Mutating a minibinder against an ABC transporter ATP-binding protein

The target is an ABC transporter ATP-binding protein from Lactobacillaceae.

Target sequence: MKAITVRGVRKDFGKLAVLKGIDLDVEQGEVFTLLGANGAGKSTLINILTTLSRPNHGTVSIMGLDPIQDGNRVRKLISLNAQTATLDGEFSGMENLRLVAQLRGVKDRKTAITTLAERLDLTSFLNRQVKTYSGGMRRRLDIAMSLIGNPQIVFLDEPTTGVDPQNRLALWQMIREIRDAGKTVFLTTQYLDEADALSDHIGFIHDGVIVKYGTPNEIKQRVITTYTVQVKSGEQKVAENALAMAGIDYTIVEHNISLSAVNAKKALAVLLATSITIERFDRDESDLESIFLNVINQGGSYANN

Starting binder: MRRRRRDDDDDDDERRWVRRAIELWFRFDGFLDFDDEELEQAVDQYYEFRRERRRDDGDDIDDILEFMRRYYRR

Co-folded model of the target and the binder:
């Protein structure tokens, strides 16, 4: 079941085109990550999905509802934890949670707050004024306020930007717990390691379009994995001839034989059948960052429907 | 906040609470973009709305929700 469907969405601000035809799907109960540089359109799209802005063209469905026609119903199903939130330091965490719970119509407010505070590890500081909070404590309170109304979809706009490494890992675990509770999470980030660590699906947004989409594993399958083969000095021509006679494609990179992953097993078997000495047979490393850089550097769109 | 307080410190505390409730409504229930000027305007409008109603027994949250629904509902 789709939680979010976006088709052909465009958004302009005056003469500046920011979204230039966005297509994406988010499944219910998944963590979907919109990955991209600042200025790529991440906040613009999240604002459209959360009813803060209207698209110039295209359609959006949130749990089967149109955020333009059905805005009041959509707003009851979602929450947005925005990147910048100013908290009045004179209020306690409890006072903030109680206010949001009241505004969202939570019935058994004390139980809901207590349960959420225990789950998100707020209990020890909830009754202190926010001005006494660390950055990590403020971030946990912000996320708790977005959850108190029991939304089905949680939108997190750059949830770890400006957060120190220890608190970042704690926030990652919190995001996993939100997903494990059956919620759908739509998050934005510019950090490849975050997208790889948290996501069920990733959408790469660049210059107002989705240029790549898939699971982390599917995205990695699109990177050509290579192997480096080094043989004993003086035996390279023999090795190359053996591969050529077997019909195995190879290239030479930095004086060594380079093979695609699909050919690696056959190539190894061919080379082991000869008398040559194999000094190295290593899989070359590839990662999600290399994929991102390839997409950016090619300047093109990879429409992956 | 059920009714207006009698001294300046109580009035400042009430206004801070009202401002916070409206701010949180914008962020977590109404989903409306706003700046500080727009927030202060909404608070001023709320007190105008409340003055015209002349209620002494209202629930402050219920009054805020009625105001927001009437003037900021989309």
């Amino acid at each position: 079941m789709k939680a979010i469907t976006v088709r052909g969405v465009r958004k302009d601000f005056g003469k500046l085109a920011v979204l230039k035809g966005i297509d994406l799907d988010v499944e219910q109960g998944e963590v979907f990550t919109l990955l991209g540089a600042n200025g790529a359109g991440k906040s613009t799209l999240i604002n459209i999905l959360t009813t803060l802005s209207r698209p110039n063209h295209g359609t959006v469905s949130i749990m089967g509802l149109d955020p333009i026609q059905d805005g009041n119903r959509v707003r009851k199903l979602i929450s947005l934890n925005a990147q910048t939130a100013t908290l009045d330091g004179e209020f306690s965490g409890m006072e903030n949670l109680r206010l949001v719970a009241q505004l969202r119509g939570v019935k058994d407010r004390k139980t809901a707050i207590t349960t959420l505070a225990e789950r998100l590890d707020l209990t020890s500081f909830l009754n202190r004024q926010v001005k006494t909070y660390s950055g990590g404590m403020r971030r946990r309170l912000d996320i708790a306020m977005s959850l108190i109304g029991n939304p089905q979809i949680v939108f997190l706009d750059e949830p770890t930007t400006g957060v120190d490494p220890q608190n970042r890992l704690a926030l990652w675990q919190m995001i996993r717990e939100i997903r494990d509770a059956g919620k759908t999470v739509f998050l934005t980030t510019q950090y490849l390691d975050e997208a790889d660590a948290l996501s069920d699906h990733i959408g790469f947004i660049h210059d107002g379009v989705i240029v790549k989409y898939g699971t982390p594993n599917e995205i990695k399958q699109r990177v050509i994995t290579t192997y480096t083969v080094q043989v004993k000095s003086g035996e390279q021509k023999v090795a190359e001839n053996a591969l050529a006679m077997a019909g195995i494609d190879y290239t030479i990179v930095e004086h060594n034989i380079s093979l695609s992953a699909v050919n690696a097993k056959k190539a190894l078997a061919v080379l082991l059948a000869t008398s040559i000495t194999i000094e190295r047979f290593d899989r070359d490393e590839s990662d999600l960052e290399s994929i991102f850089l390839n997409v950016i550097n090619q300047g093109g769109s990879y429409a992956n429907n | 906040m059920r009714r207006r307080r009698r001294d300046d410190d109580d009035d400042d505390d009430e206004r801070r609470w009202v401002r916070r409730a409206i701010e949180l409504w914008f962020r977590f229930d109404g989903f409306l973009d706003f700046d500080d000027e727009e927030l202060e305007q909404a608070v001023d409008q709320y007190y105008e709305f409340r003055r015209e109603r002349r209620r002494d027994d209202g629930d402050d949250i219920d009054d805020i929700l009625e105001f927001m629904r009437r003037y900021y509902r989309r």

All structures and binding outcomes here are computed, not measured.

The binder's Trp17 rests against target Phe91 and Leu99. Is p.Trp17Phe predicted to strengthen the binder's hold?

Prediction: No, binding gets weaker. Phe17 keeps Leu99 but loses Phe91, and a new contact between binder Ile61 and target Leu99 does not compensate. The smaller ring probably cannot span both target residues.

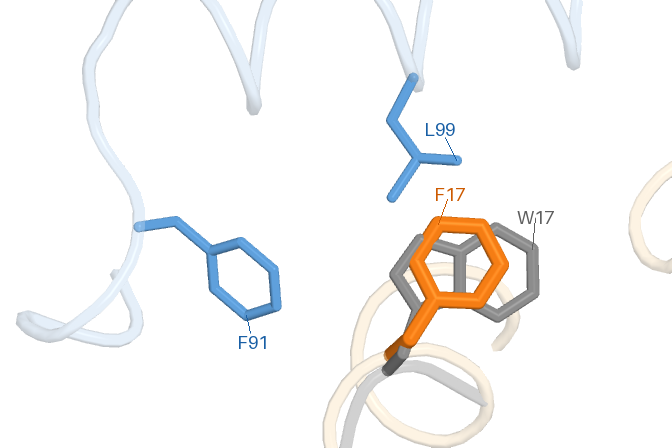
p.Trp17Phe beside target Phe91 and Leu99, with the old side chain gray, the new one orange and target residues blue. Each close-up shows one of several predicted models, with close polar atoms joined by dashes; the text counts only contacts that most of the models share.

Phe28, in the binder's first helix, nestles against target Val100, Met145 and Ser146, while its backbone hydrogen-bonds to Arg104. True or false: relative to the parent, p.Phe28Val would favor modelled binding.

Prediction: False; it would strongly disfavor binding. The mutant cannot be placed reliably on the target. Valine is probably too short to fill this largely hydrophobic patch, and its branching suits helices poorly.

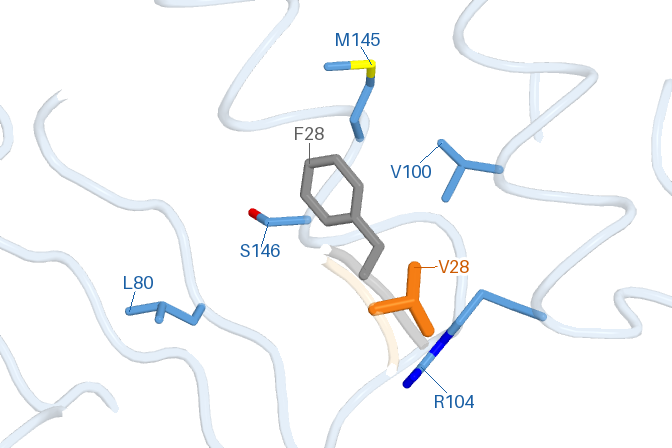
p.Phe28Val overlaid on the parent's pose, near target Val100, Arg104, Met145 and Ser146.

In a binder loop, Phe31 lies against target Arg75, Ile78, Ser79 and Leu80. Is p.Phe31Trp expected to make the binder stickier?

Prediction: No, likely less sticky. Trp31 keeps those neighbors and adds target Thr50 and Leu52, but binder Asp29 loses its packing against target Arg104. The bulkier ring may nudge nearby residues out of place.

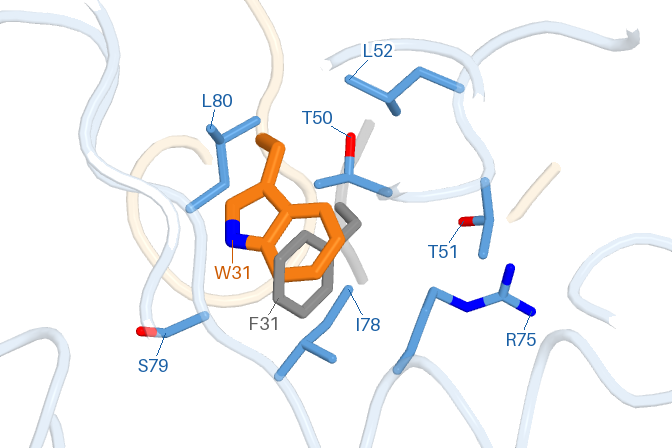
p.Phe31Trp among target Thr50, Leu52, Arg75, Ile78, Ser79 and Leu80.

Binder Arg16 forms a salt bridge with target Asp88 and touches Phe91. Binder Phe31 sits by target Leu80, while Leu32 grazes target Leu52 and Leu65 meets target Leu103. Does p.Arg16His + p.Phe31Val + p.Leu32Val + p.Leu65Phe strengthen the computed grip?

Prediction: No, binding gets much weaker. No dependable bound arrangement emerges. Losing arginine's charge and the Phe31 ring could both hurt, but the mutations cannot be judged separately.

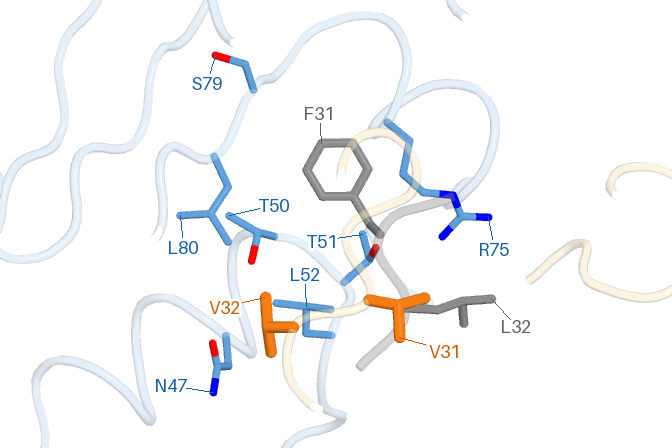
p.Phe31Val + p.Leu32Val overlaid on the parent's pose, near target Leu52, Arg75 and Leu80.

Binder Asp29 leans on target Arg104 and forms a salt bridge with it. True or false: p.Asp29Ser would improve on the parent's predicted binding.

Prediction: False; binding would be far weaker. The binder's position becomes uncertain. Serine is polar but uncharged, so losing the attraction to arginine is a plausible cause.

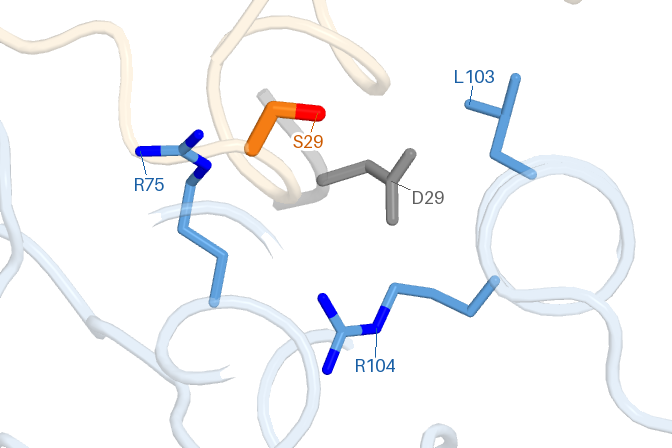
p.Asp29Ser overlaid on the parent's pose, near target Arg75, Leu103 and Arg104.

Binder Arg27 touches target Ala85 and hydrogen-bonds to the backbone of Thr86. Is p.Arg27Asn expected to give a stickier binder?

Prediction: No, likely much less sticky. The mutant finds no convincing placement. Asparagine can donate hydrogen bonds, but probably lacks the reach or positive charge this site needs.

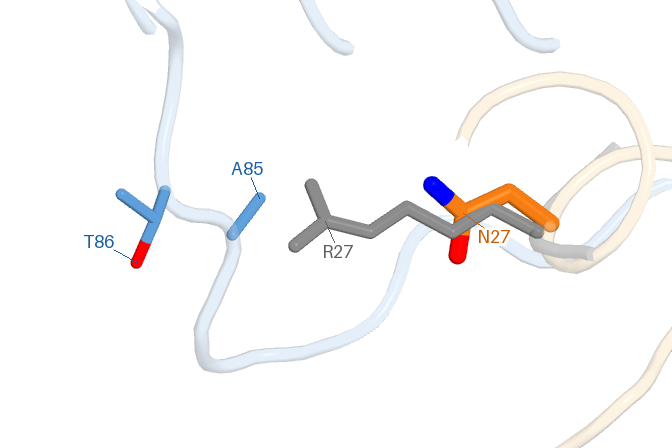
p.Arg27Asn overlaid on the parent's pose, beside target Ala85 and Thr86.

Binder Asp29 pairs with target Arg104, and Phe31 covers the patch around target Leu80. In the binder's third helix, Ile61 and Leu65 meet target Gln102 and Leu103, respectively. Does p.Asp29Glu + p.Phe31Tyr + p.Ile61Glu + p.Leu65Phe tighten the modelled hold?

Prediction: No, binding weakens sharply. The binder shifts, leaving Tyr31 and Glu61 without lasting contacts, while Phe65 touches target Leu99, Gln102 and Leu103. Glu29 trades the salt bridge for a backbone hydrogen bond to target Arg75, and binder Phe28 leaves target Val100 and Arg104 for Leu80 and Arg75. This rearrangement probably explains the loss, though no single mutation can be blamed.

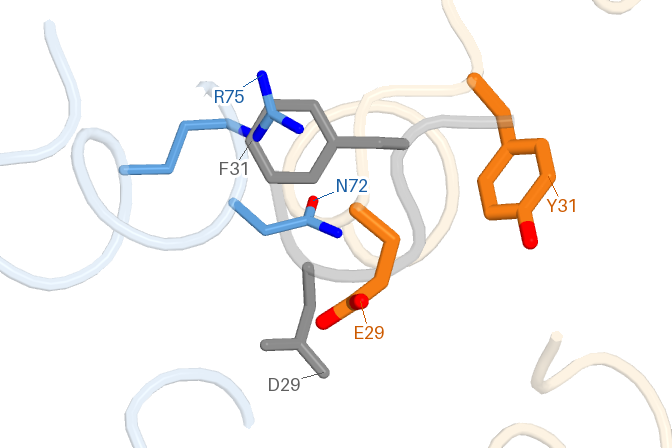
p.Asp29Glu + p.Phe31Tyr near target Asn72 and Arg75, with the parent overlaid on the new pose.

The parent's Trp17 bridges target Phe91 and Leu99. True or false: p.Trp17Ile would favor computed binding.

Prediction: False; it would disfavor binding. Ile17 keeps Phe91 and loses Leu99, the reverse of phenylalanine. Together, these mutants suggest that tryptophan's breadth matters more than hydrophobicity alone.

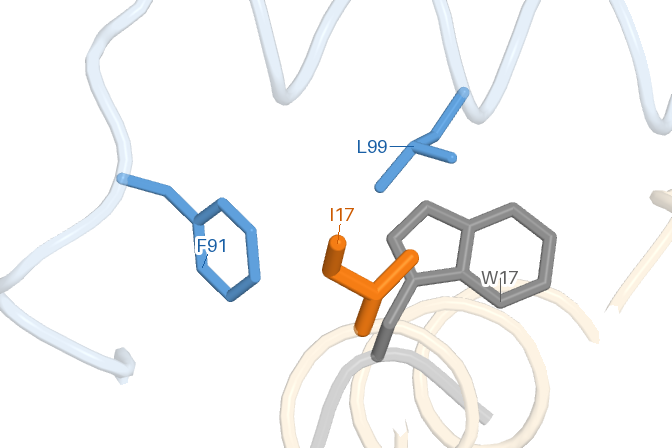
p.Trp17Ile beside target Phe91 and Leu99.

The binder's Phe31 ring contacts target Arg75, Ile78, Ser79 and Leu80. Is p.Phe31Ala predicted to make the binder stickier?

Prediction: No, likely far less sticky. Ala31 retains only Arg75, and binder Asp29 no longer nestles against target Arg104. A methyl group presumably leaves the site underfilled, which costs more than tryptophan's extra bulk.

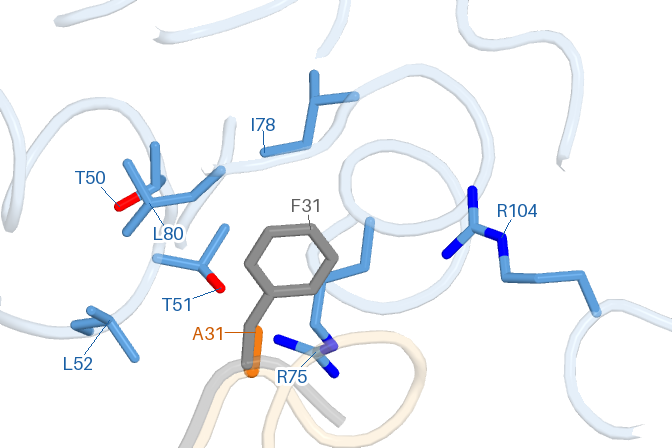
p.Phe31Ala near target Arg75, Ile78, Leu80 and Arg104.

Binder Asp29 offers its negative charge to target Arg104. Does p.Asp29Gly strengthen predicted binding?

Prediction: No, binding gets much weaker. As with serine, there is no trustworthy bound position. Both mutations remove the carboxylate, pointing to the salt bridge, and glycine may also loosen the helix.

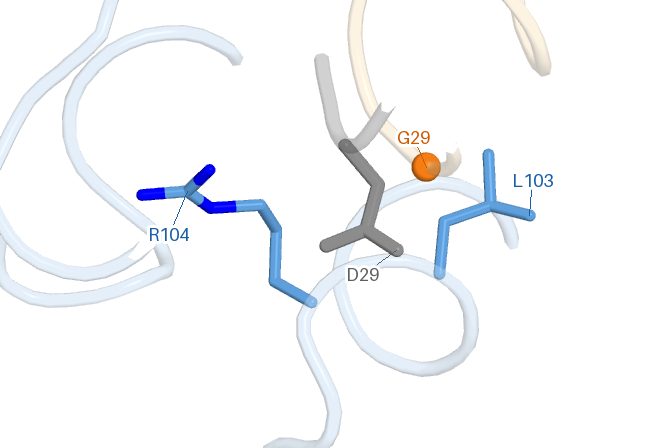
p.Asp29Gly beside target Leu103 and Arg104.

Binder Arg16 engages target Asp88 and Phe91. Binder Ala21 just brushes target Leu99 and Leu103, and binder Leu32 and Asp33 skim target Leu52. True or false: relative to the parent, p.Arg16Leu + p.Ala21Ile + p.Leu32Ala + p.Asp33Ser would favor modelled binding.

Prediction: False; it would strongly disfavor binding. Ile21 settles against Leu99, and Ala32 and Ser33 remain marginal, but Leu16 makes no consistent contact. The lost salt bridge is a reasonable suspect, although this mutant does not isolate it.

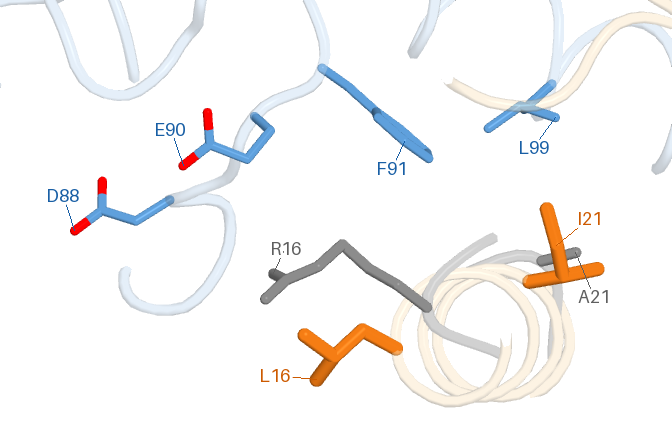
p.Arg16Leu + p.Ala21Ile near target Asp88, Glu90, Phe91 and Leu99.

Ala21 sits within the binder's first helix, in faint contact with target Leu99 and Leu103. Is p.Ala21Pro expected to make the binder stickier?

Prediction: No, likely much less sticky. How the mutant would dock is unclear. Proline lacks the backbone hydrogen used in helical bonding, so it probably distorts the helix that supplies most of the interface.

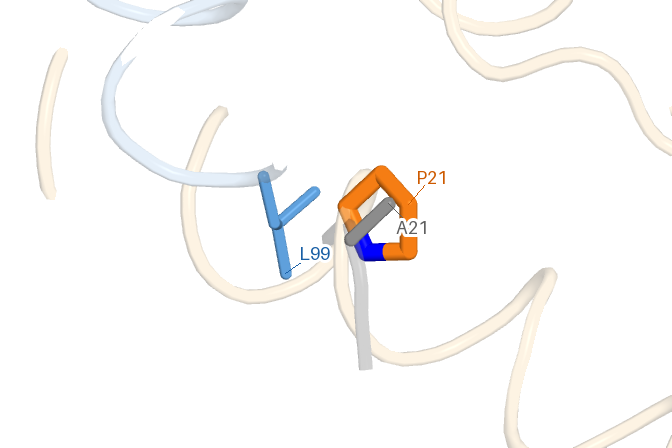
p.Ala21Pro beside target Leu99.

Gly30, at the end of that binder helix, scarcely reaches target Arg75. Does p.Gly30Asp strengthen the computed hold?

Prediction: No, binding gets far weaker. Asp30 gains a salt bridge to Arg75, but binder Asp29 loses its packing against target Arg104. Glycine may allow a backbone turn that positions its neighbors, something the new charge pair cannot replace.

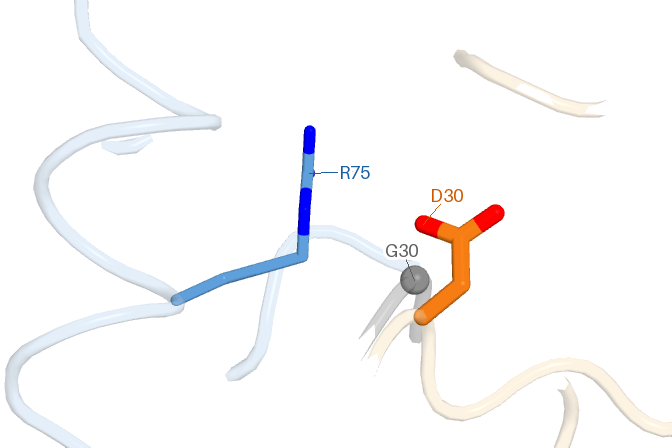
p.Gly30Asp beside target Arg75.

Binder Arg20 lies along target Leu87, Phe91 and Leu99 and hydrogen-bonds to Asn96. Binder Ile61 touches target Gln102, while binder Arg2 and Arg4 have no regular target partners. True or false: p.Arg2Pro + p.Arg4Tyr + p.Arg20Gln + p.Ile61Val would favor predicted binding.

Prediction: True, and this mutant becomes the parent. Gln20 gives up packing against Leu87 and Leu99, keeps Phe91 and the Asn96 bond, and adds a hydrogen bond to the backbone of target Asp88. Binder Leu24 now touches Asn96 too. Val61 still meets Gln102, while Pro2 and Tyr4 stay unengaged. Glutamine may fit this polar spot more neatly, but the gain belongs to the whole set.

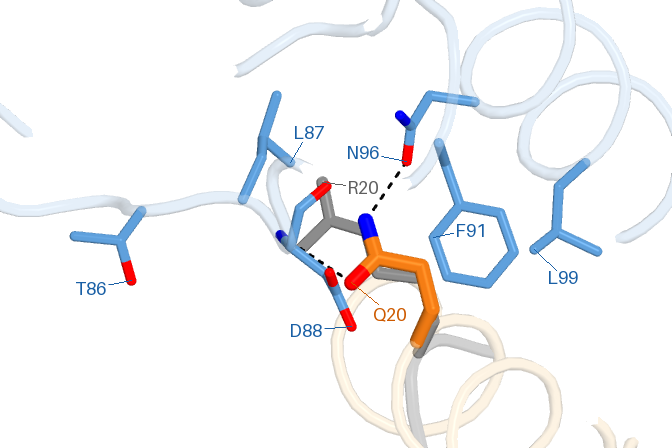
p.Arg20Gln among target Leu87, Asp88, Phe91, Asn96 and Leu99.

In the new parent, the loop residue Leu32 only grazes target Leu52. Is p.Leu32Phe expected to make the binder stickier?

Prediction: Yes, likely stickier, and the mutation is kept. Phe32 touches Leu52 just as lightly, so the contacts do not explain the gain.

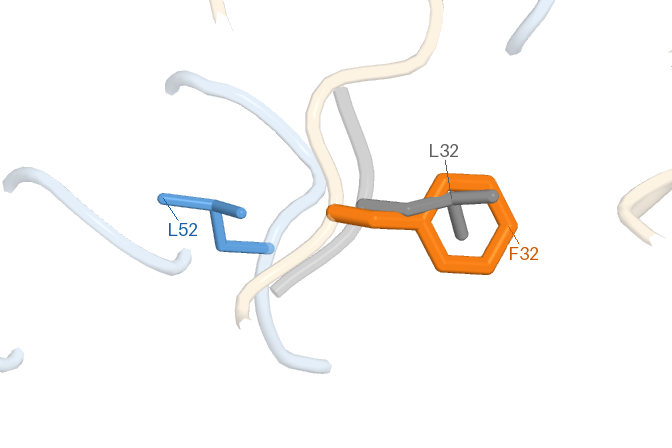
p.Leu32Phe beside target Leu52.

The best design by predicted binding carries p.Arg2Pro + p.Arg4Tyr + p.Arg20Gln + p.Leu32Phe + p.Ile61Val.

Final binder: MPRYRRDDDDDDDERRWVRQAIELWFRFDGFFDFDDEELEQAVDQYYEFRRERRRDDGDDVDDILEFMRRYYRR

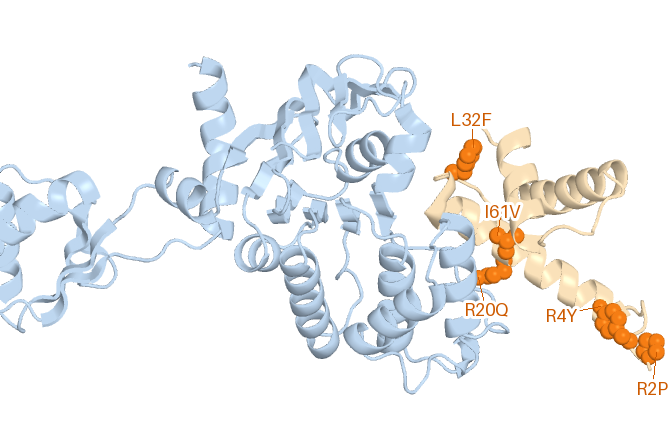
The final complex, with the target pale blue, the binder pale orange and side chains that differ from the start as orange spheres.

The predictions favor a binder with well-sized aromatic side chains: Trp17 across target Phe91 and Leu99, Phe28 against target Val100 and Met145, and Phe31 by target Ile78 and Leu80. Binder Ala21, Leu24, Trp25, Val61 and Leu65 add nonpolar contacts along the target helix from Leu99 to Leu103.

Around these, they favor complementary polar groups. In the final model, binder Asp29 pairs with target Arg104 and Lys76, Arg16 with target Asp88, and Arg27, initially near target Thr86, with target Asp142. Binder Gln20 hydrogen-bonds to target Asn96 and is favored as part of a combination, while Phe32 helps as a single mutation.

They argue against resizing the aromatic anchors, neutralizing Asp29, shortening Arg27, putting proline inside the first helix, or trading Gly30 for aspartate. Extra contacts alone do not ensure better predicted binding, especially when they disturb existing ones.